# Designing a minibinder against a Nostoc low-complexity protein

The target was a low-complexity protein from an unclassified Nostoc.

Target sequence: MEITTEQLLTKYVAGERNFAGIDLKRATDTAGIELLKGANLRGINLRGANLHSADLKGVDLSRAELTGANLCSADLRGANLSEAILVGANLRSASLGSANLTCACLESANLIPI

Starting binder sequence: SYFHDLNENLLKALLKQIKSENYSAENVNEEQYEFFKELYEDLEKHIKKLEKSGKVDSEEYKLAKELADMVKEIIEDYEEYQKKKKSQ

In silico complex, binder last:
Amino acid sequence: MEITTEQLLTKYVAGERNFAGIDLKRATDTAGIELLKGANLRGINLRGANLHSADLKGVDLSRAELTGANLCSADLRGANLSEAILVGANLRSASLGSANLTCACLESANLIPI
Amino acid sequence: SYFHDLNENLLKALLKQIKSENYSAENVNEEQYEFFKELYEDLEKHIKKLEKSGKVDSEEYKLAKELADMVKEIIEDYEEYQKKKKSQ
């Protein structure tokens, strides 16, 4: 299911936490990008989500479920991924400068550029 | 730089991936080479921090040292291969 960053934030604020399998990579709305900067997505379920090339700078993804998520080429600079579950996540070519990965689960994650 | 915080879990994941993908001078591309160079710099900084805090017997230190050794070899092999190519 393809959703915009605005739809994601609206649903999250309304209490929804299950976004497993969504496709966010085609959200190109400048306003949506600004809404995600520093946004609180703590504990969100993004299992198997397609986040390819997503702009996630400064986003709070602490305790997020990201097992098998596609984060290839995503911009995660300054993101909080503490305690996130990234088992088998694709992080190839992702930008992780200043990201917080304290206690994140990274088993089988793909971290080296292609 | 791709990494700013090289905790034990990240070190384990990188080691496992590097061991499984068997990088050689011929199969490493320029983006990967730049990644390994930045990783090596971050690893050396992290290793020095662990040494200053007296954590040289920690699993984190052992993993960081092993990863640094493997990455350094990849970098050196790539650079030597590129030198041979230019001389041909």

All structures and shifts in binding described here came from computation, not measurement.

## The binder's N-terminal loop and first helix

The first candidate combined Ser1Tyr, Tyr2Phe and Lys16Phe, and the modeled complex suggested that binding was about unchanged. In the binder's N-terminal loop, Tyr1 rested on target Pro113, where serine had made no steady contact. Position 2 still only grazed the target, as did position 16 in the first helix. The added contact apparently counted for little, and the starting design remained the baseline, the best design so far, on which the next changes were made.

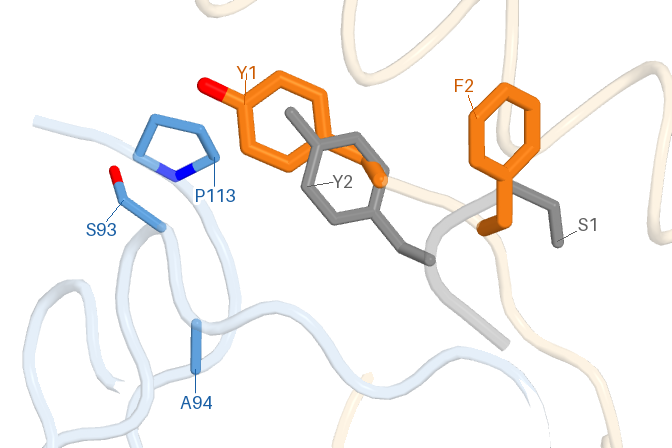
Ser1Tyr and Tyr2Phe near target Ser93, Ala94 and Pro113, with old side chains gray, new ones orange and target residues blue. In every panel, a dashed line is a polar contact in that particular model; the text follows the consensus of the predictions, so the two can differ.

With Leu10Met and Gln32Ser, the predicted grip on the target was looser than before. Binder Leu10 had nestled against target Leu106 and Leu111, while Gln32, in the binder's second helix, had hydrogen-bonded to the backbone of target Pro113. The candidate could not be placed reliably on the target. Serine may have been too short to keep that bond, or methionine a poorer fit among the leucines.

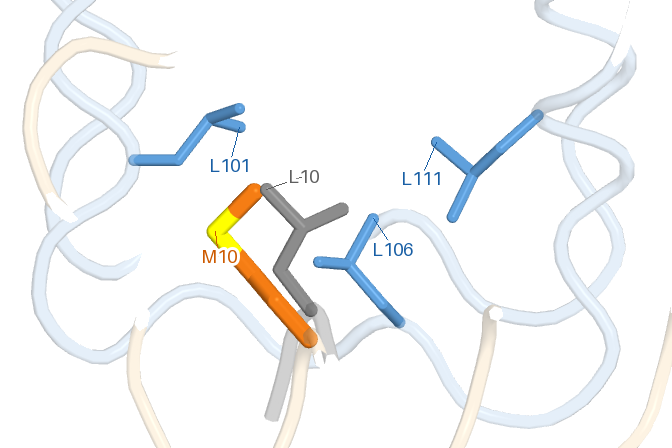
Leu10Met beside target Leu101, Leu106 and Leu111.

## Around target Ile112 and Pro113

The Gln17Met and Tyr23Phe candidate seemed, in the prediction, to bind far less strongly than the baseline. Binder Gln17 had lain against target Asn110 and Ile112 and hydrogen-bonded to the backbone of Leu111 and Ile112. Binder Tyr23, in the loop after the first helix, had also touched Ile112. No dependable arrangement emerged, but methionine cannot replace an amide's hydrogen bonds, which made it a likely cause. Removing the tyrosine hydroxyl could also have mattered.

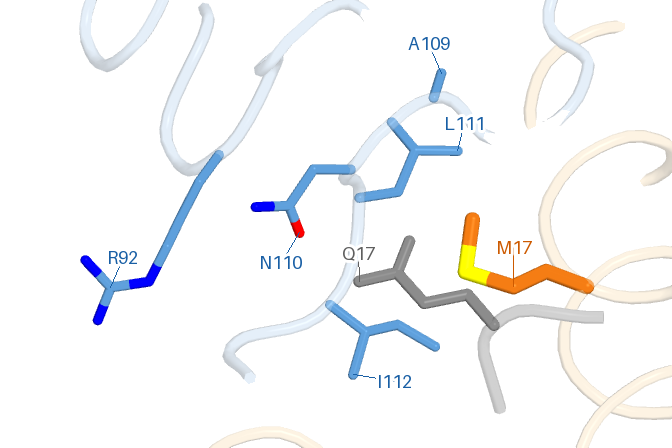
Gln17Met among target Arg92, Ala109, Asn110, Leu111 and Ile112.

For Phe35Leu alone, predicted binding went down sharply. From the binder's second helix, Phe35 had covered target Ile112 and Pro113. Aromatic rings stack well against proline, and although this candidate's placement was uncertain, the result suggested that a smaller hydrophobic side chain could not replace that broad, flat face.

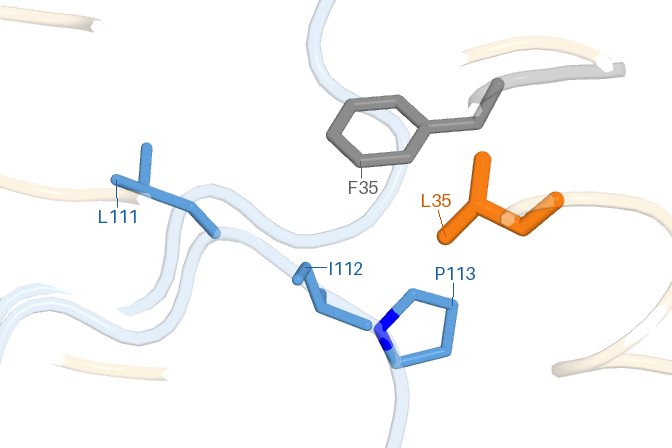
Phe35Leu next to target Leu111, Ile112 and Pro113.

Modeling suggested that Gln17Met, Glu21Gln and Tyr23Ala together loosened binding greatly. They removed the amide that bonded to the target backbone, the charge that formed a salt bridge with target Arg92, and the ring that lay on target Ile112. Any of these losses could have contributed, and the complex was too uncertain to show new contacts.

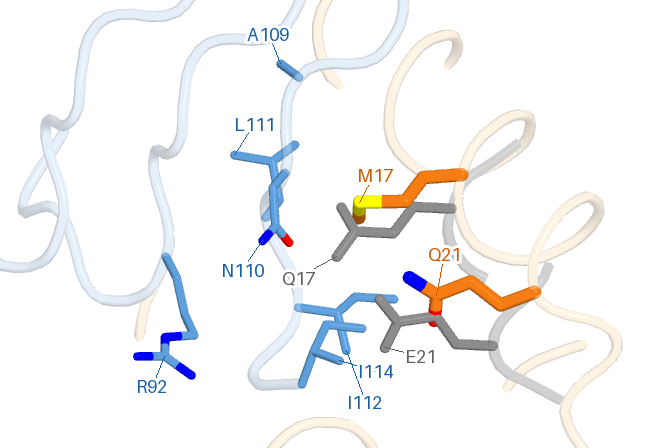
Gln17Met and Glu21Gln with target Arg92, Asn110, Leu111 and Ile112.

The Phe35Met candidate's computed grip was looser than the baseline's, and its position on the target was unresolved. The drop was smaller than with leucine. Flexible methionine might have followed the surface of target Ile112 and Pro113 somewhat better, while still falling short of a ring.

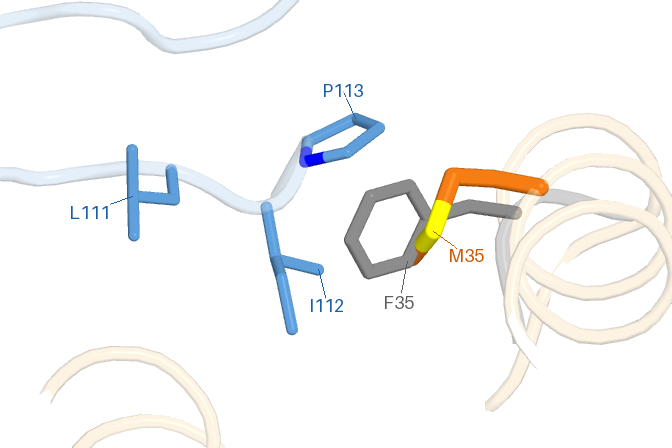
Phe35Met facing target Leu111, Ile112 and Pro113.

Pairing Ser1Thr with Phe35Leu gave a candidate expected to bind far less strongly than the baseline. It had no trustworthy placement. Binder Ser1 had held no steady contact and Phe35Leu alone had fared similarly, so the missing ring was the simplest explanation.

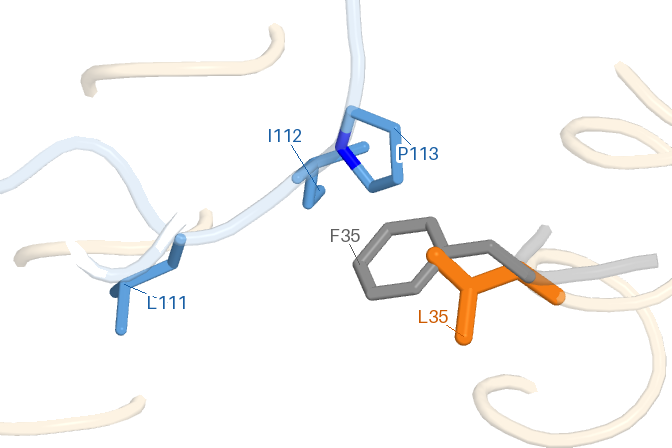
Phe35Leu with target Leu111, Ile112 and Pro113.

With Ser1Asn, Glu31Arg and Phe35Met, predicted binding went down. Binder Glu31 had hydrogen-bonded to target Ser93 and leaned on Pro113, and arginine reversed its charge. The new contacts could not be established, and because Phe35Met alone had also lowered predicted binding, this result said little about the other two changes.

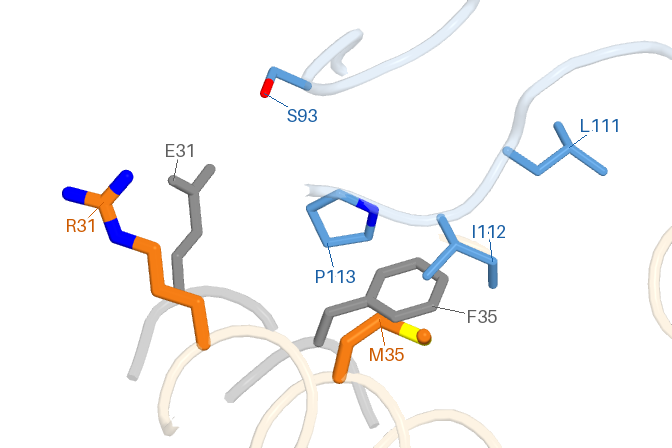
Glu31Arg and Phe35Met near target Ser93, Leu111, Ile112 and Pro113.

The modeling of Leu14Lys with Tyr23Met pointed to looser binding. Binder Leu14 had sat against target Leu111, and binder Tyr23 against Ile112. No clear binding arrangement was found. Placing a charge on a hydrophobic patch is usually costly, though the lost ring may have shared the blame. The starting design was still the baseline.

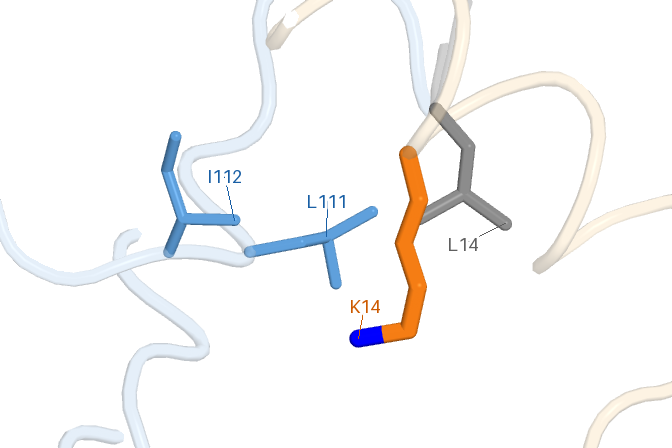
Leu14Lys beside target Leu111 and Ile112.

## Along the target from Ala94 to Ala104

With His4Tyr and Lys16Thr, the predicted grip was about as tight as before. Binder position 4 shifted its contact from target Ser98 to Gly97, and position 16 lost its faint touch on target Ser108. Neither original contact appeared to contribute much, and the changes were not kept.

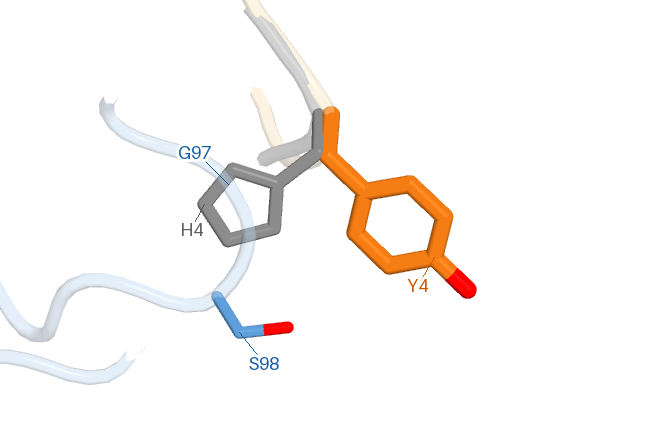
His4Tyr near target Gly97 and Ser98, with the old binder laid onto the new pose.

The candidate carrying Asp5Phe, Asn9Arg and Glu31Leu was predicted to bind less strongly than the baseline. Binder Arg9 lay against target Cys103 but lacked asparagine's hydrogen bond to the Ala104 backbone. Binder Leu31 stayed on target Pro113 without the bond to Ser93, and Phe5 only brushed target Ala99, much as aspartate had brushed Thr102. Binder Ala13 also lost contact with target Leu106. The added bulk apparently did not repay these losses.

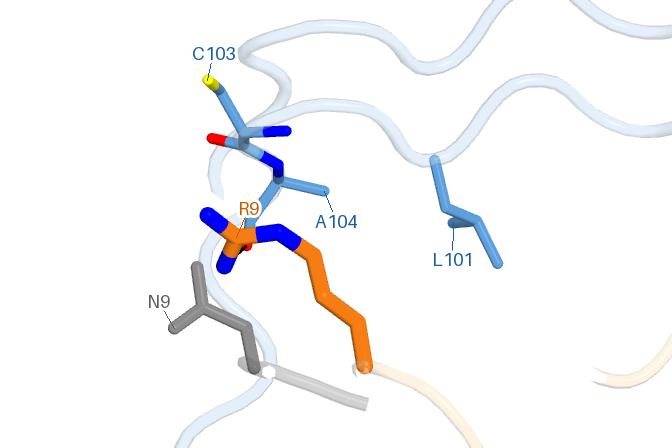
Asn9Arg alongside target Leu101, Cys103 and Ala104.

For Tyr2Leu, predicted binding went up by a large margin, and this candidate became the baseline. Binder Tyr2 had skimmed target Ala94, Leu96, Gly97 and Pro113, whereas leucine skimmed only Leu96 and Gly97. Elsewhere, binder Gln32 gained contact with target Ile114. These small differences did not explain so large a gain. Shedding the ring, which Tyr2Phe had retained, perhaps let the binder settle better.

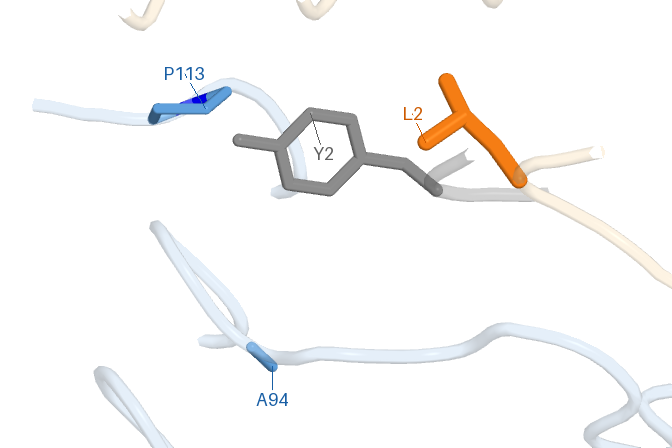
Tyr2Leu near target Ala94 and Pro113.

The modeled complex suggested that Asn7Pro loosened binding relative to this new baseline. Binder Asn7 had hydrogen-bonded to the backbone of target Leu101. Proline, which cannot donate a hydrogen bond and restricts a loop's shape, made no lasting contact, and binder Gln32 lost its touch on target Ile114. The missing bond was a plausible cause.

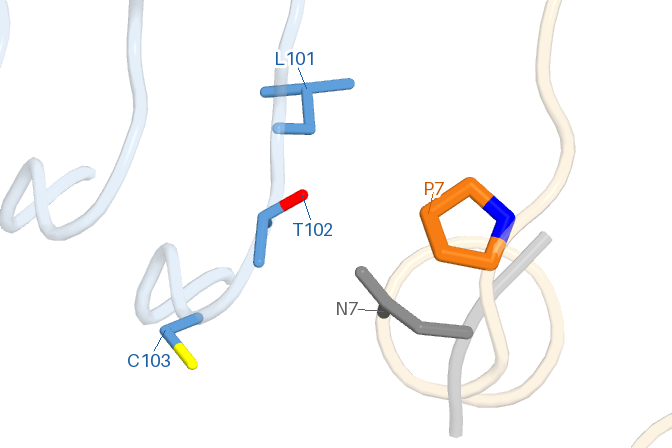
Asn7Pro beside target Leu101, Thr102 and Cys103.

## The loop between the binder's first two helices

The Tyr23Arg candidate's predicted grip was much looser than the baseline's. Arginine scarcely reached target Ile112, on which tyrosine had rested, and binder Asn7 lost its bond to the backbone of target Leu101. With position 23 changed on its own, the result suggested that this hydrophobic spot suited a ring much better than a flexible, charged chain.

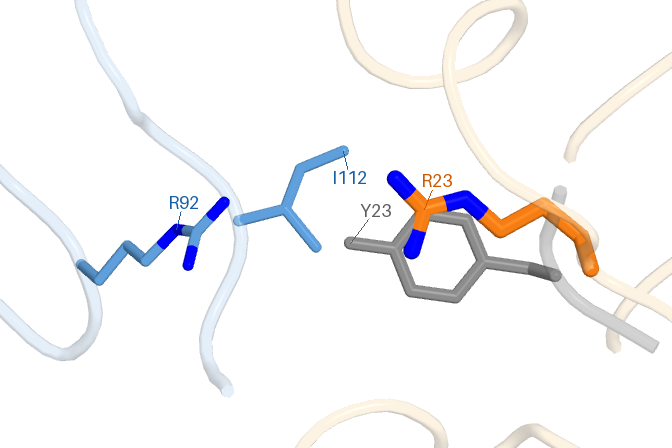
Tyr23Arg with target Arg92 and Ile112.

Glu21Pro likewise gave a candidate that seemed, in the model, to bind far less strongly. The salt bridge to target Arg92 disappeared, and proline found no steady partner. Binder Gln17 gained a hydrogen bond to the backbone of target Ala109, apparently too little to compensate. Both the lost charge and proline's constraint on the loop could have mattered.

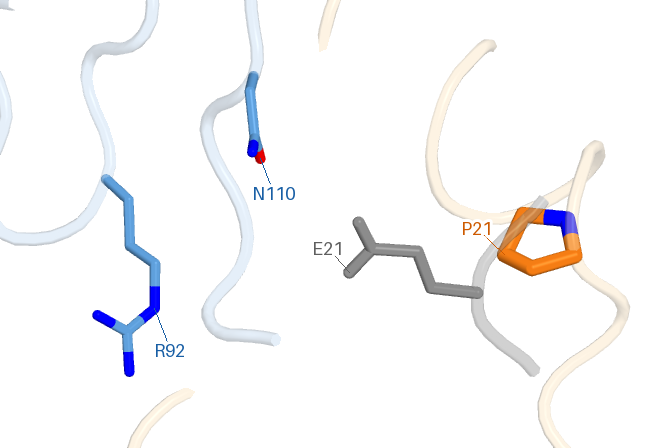
Glu21Pro near target Arg92 and Asn110.

## The target's leucine patch

With Phe3Pro and Leu14Ile, computed binding went up, and both changes joined Tyr2Leu in the baseline. Binder Phe3, which touched target Leu111 in the starting design, had by now come to rest on Leu96. Proline reached both Leu96 and Leu101, while binder Ile14 kept leucine's contact with target Leu111. Binder Ser1 gained backbone-to-backbone hydrogen bonds with target Ala94 and Leu96, although binder His4 left target Ser98. Proline may have held the N-terminus in a shape suited to that pairing, but neither change was tested alone.

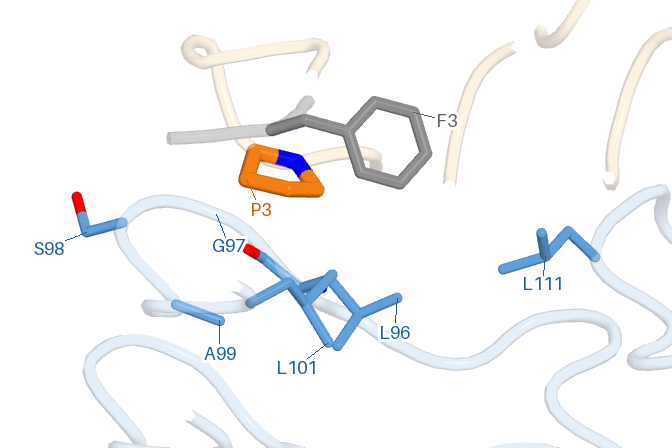
Phe3Pro among target Leu96, Gly97, Ser98, Leu101 and Leu111.

For Ser1Asp, Leu10Phe and Ala13Ile, the modeled complex indicated much looser binding. Several contacts were new: binder Asp1 bonded to target Ser95 and shifted its backbone pairing to Leu96 and Gly97, binder Ile13 reached beyond target Leu106 to Glu107 and Leu111, and binder His4 and Asp5 engaged target Ser98 and Thr102.

However, binder Phe10 touched only target Leu111, where leucine had also met Leu101 and Leu106. Binder Ile14 slid from target Leu111 to Ile112, and binder Asn7 and Gln17 lost their bonds to the target backbone at Leu101 and Ile112, respectively. The larger side chains probably displaced the first helix, at a cost the new contacts could not cover.

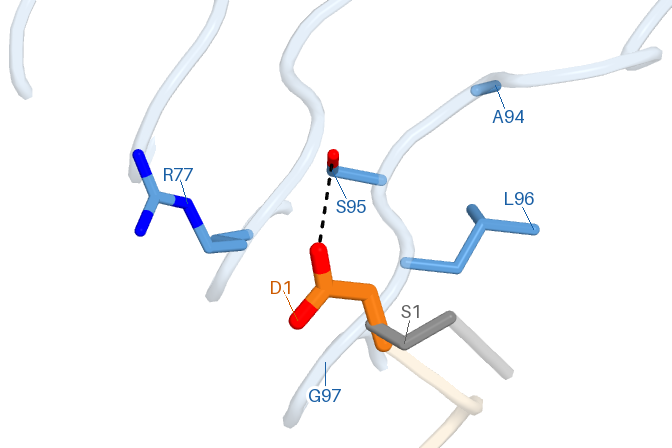
Ser1Asp near target Arg77, Ala94, Ser95, Leu96 and Gly97.

## Along the target from Ser108 to Pro113

With Lys16Arg, Glu31Gln and Asp69Ser, the predicted grip was tighter than before, and all three changes entered the baseline. Where lysine had only grazed target Ser108, binder Arg16 lay against it and hydrogen-bonded to target Asn110 and the Ala109 backbone. Binder Gln31 kept contact with target Pro113 but lost the bond to Ser93, and position 69, in the third helix, had no steady target contact before or after. Arginine's guanidinium group, a versatile hydrogen-bond donor, offered a plausible explanation, though its share was not isolated.

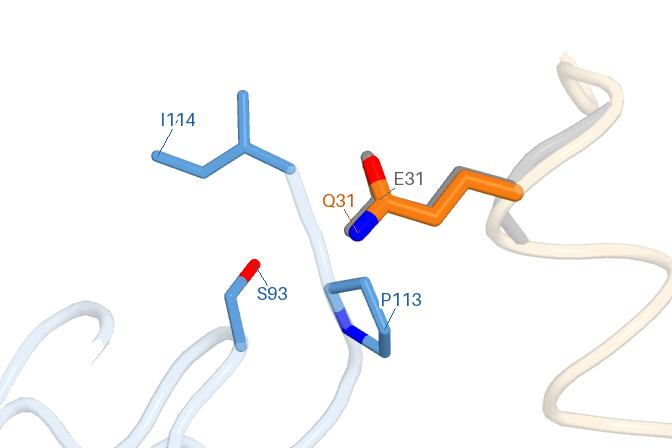
Glu31Gln beside target Ser93, Pro113 and Ile114.

The Arg16Lys and Phe35Leu candidate was expected to bind far less strongly than that baseline. It gave up both the arginine that bonded to target Ala109 and Asn110 and the ring over target Ile112 and Pro113, and it could not be positioned with any certainty. Since Phe35Leu alone had caused a large predicted loss, the value of Arg16 remained unsettled.

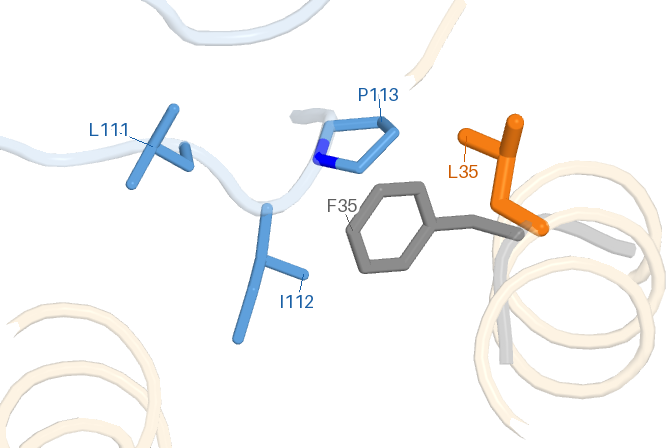
Phe35Leu near target Leu111, Ile112 and Pro113, with the candidate laid onto the earlier design's pose.

## The whole interface

The best design carried Tyr2Leu, Phe3Pro, Leu14Ile, Lys16Arg, Glu31Gln and Asp69Ser. It was predicted to bind far better than the starting design, and its interface was modeled with confidence.

Final binder sequence: SLPHDLNENLLKAILRQIKSENYSAENVNEQQYEFFKELYEDLEKHIKKLEKSGKVDSEEYKLAKELASMVKEIIEDYEEYQKKKKSQ

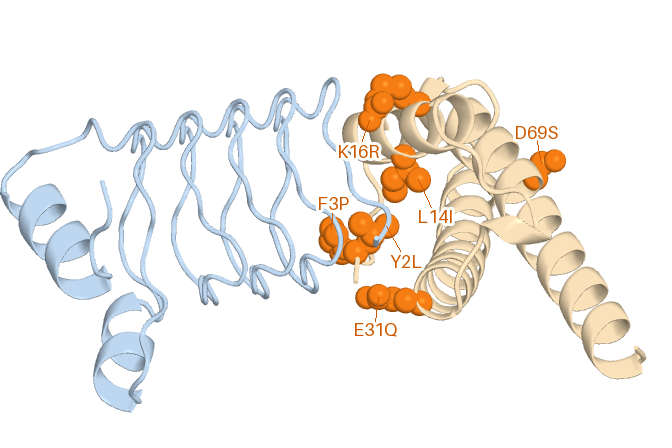
The final complex, with the target pale blue, the binder pale orange and side chains that differ from the start shown as orange spheres.

The predictions favored a binder that covered the hydrophobic residues of the target's C-terminal loops while hydrogen-bonding to their exposed backbone. On the binder, this meant aromatic rings at 23 and especially 35 for target Ile112 and Pro113, accompanied by the untested Ile18 and Phe36, and medium-sized aliphatic side chains at 10 and 14 for the leucine patch. The binder's Asn7, Asn9, Gln17, Asn29 and Gln32 bonded to the target backbone, and an acidic residue at 21 paired with target Arg92. Leucine at binder position 2 gave the clearest single gain, while Pro3 and Arg16 were favored as parts of combined changes.

The predictions disfavored leucine or methionine at binder position 35, arginine at 23, and proline at 7 or 21, where it removed a polar contact. They also disfavored combinations that removed the backbone-binding amides, put a charge at 14, or enlarged 10 and 13, even when new contacts appeared elsewhere.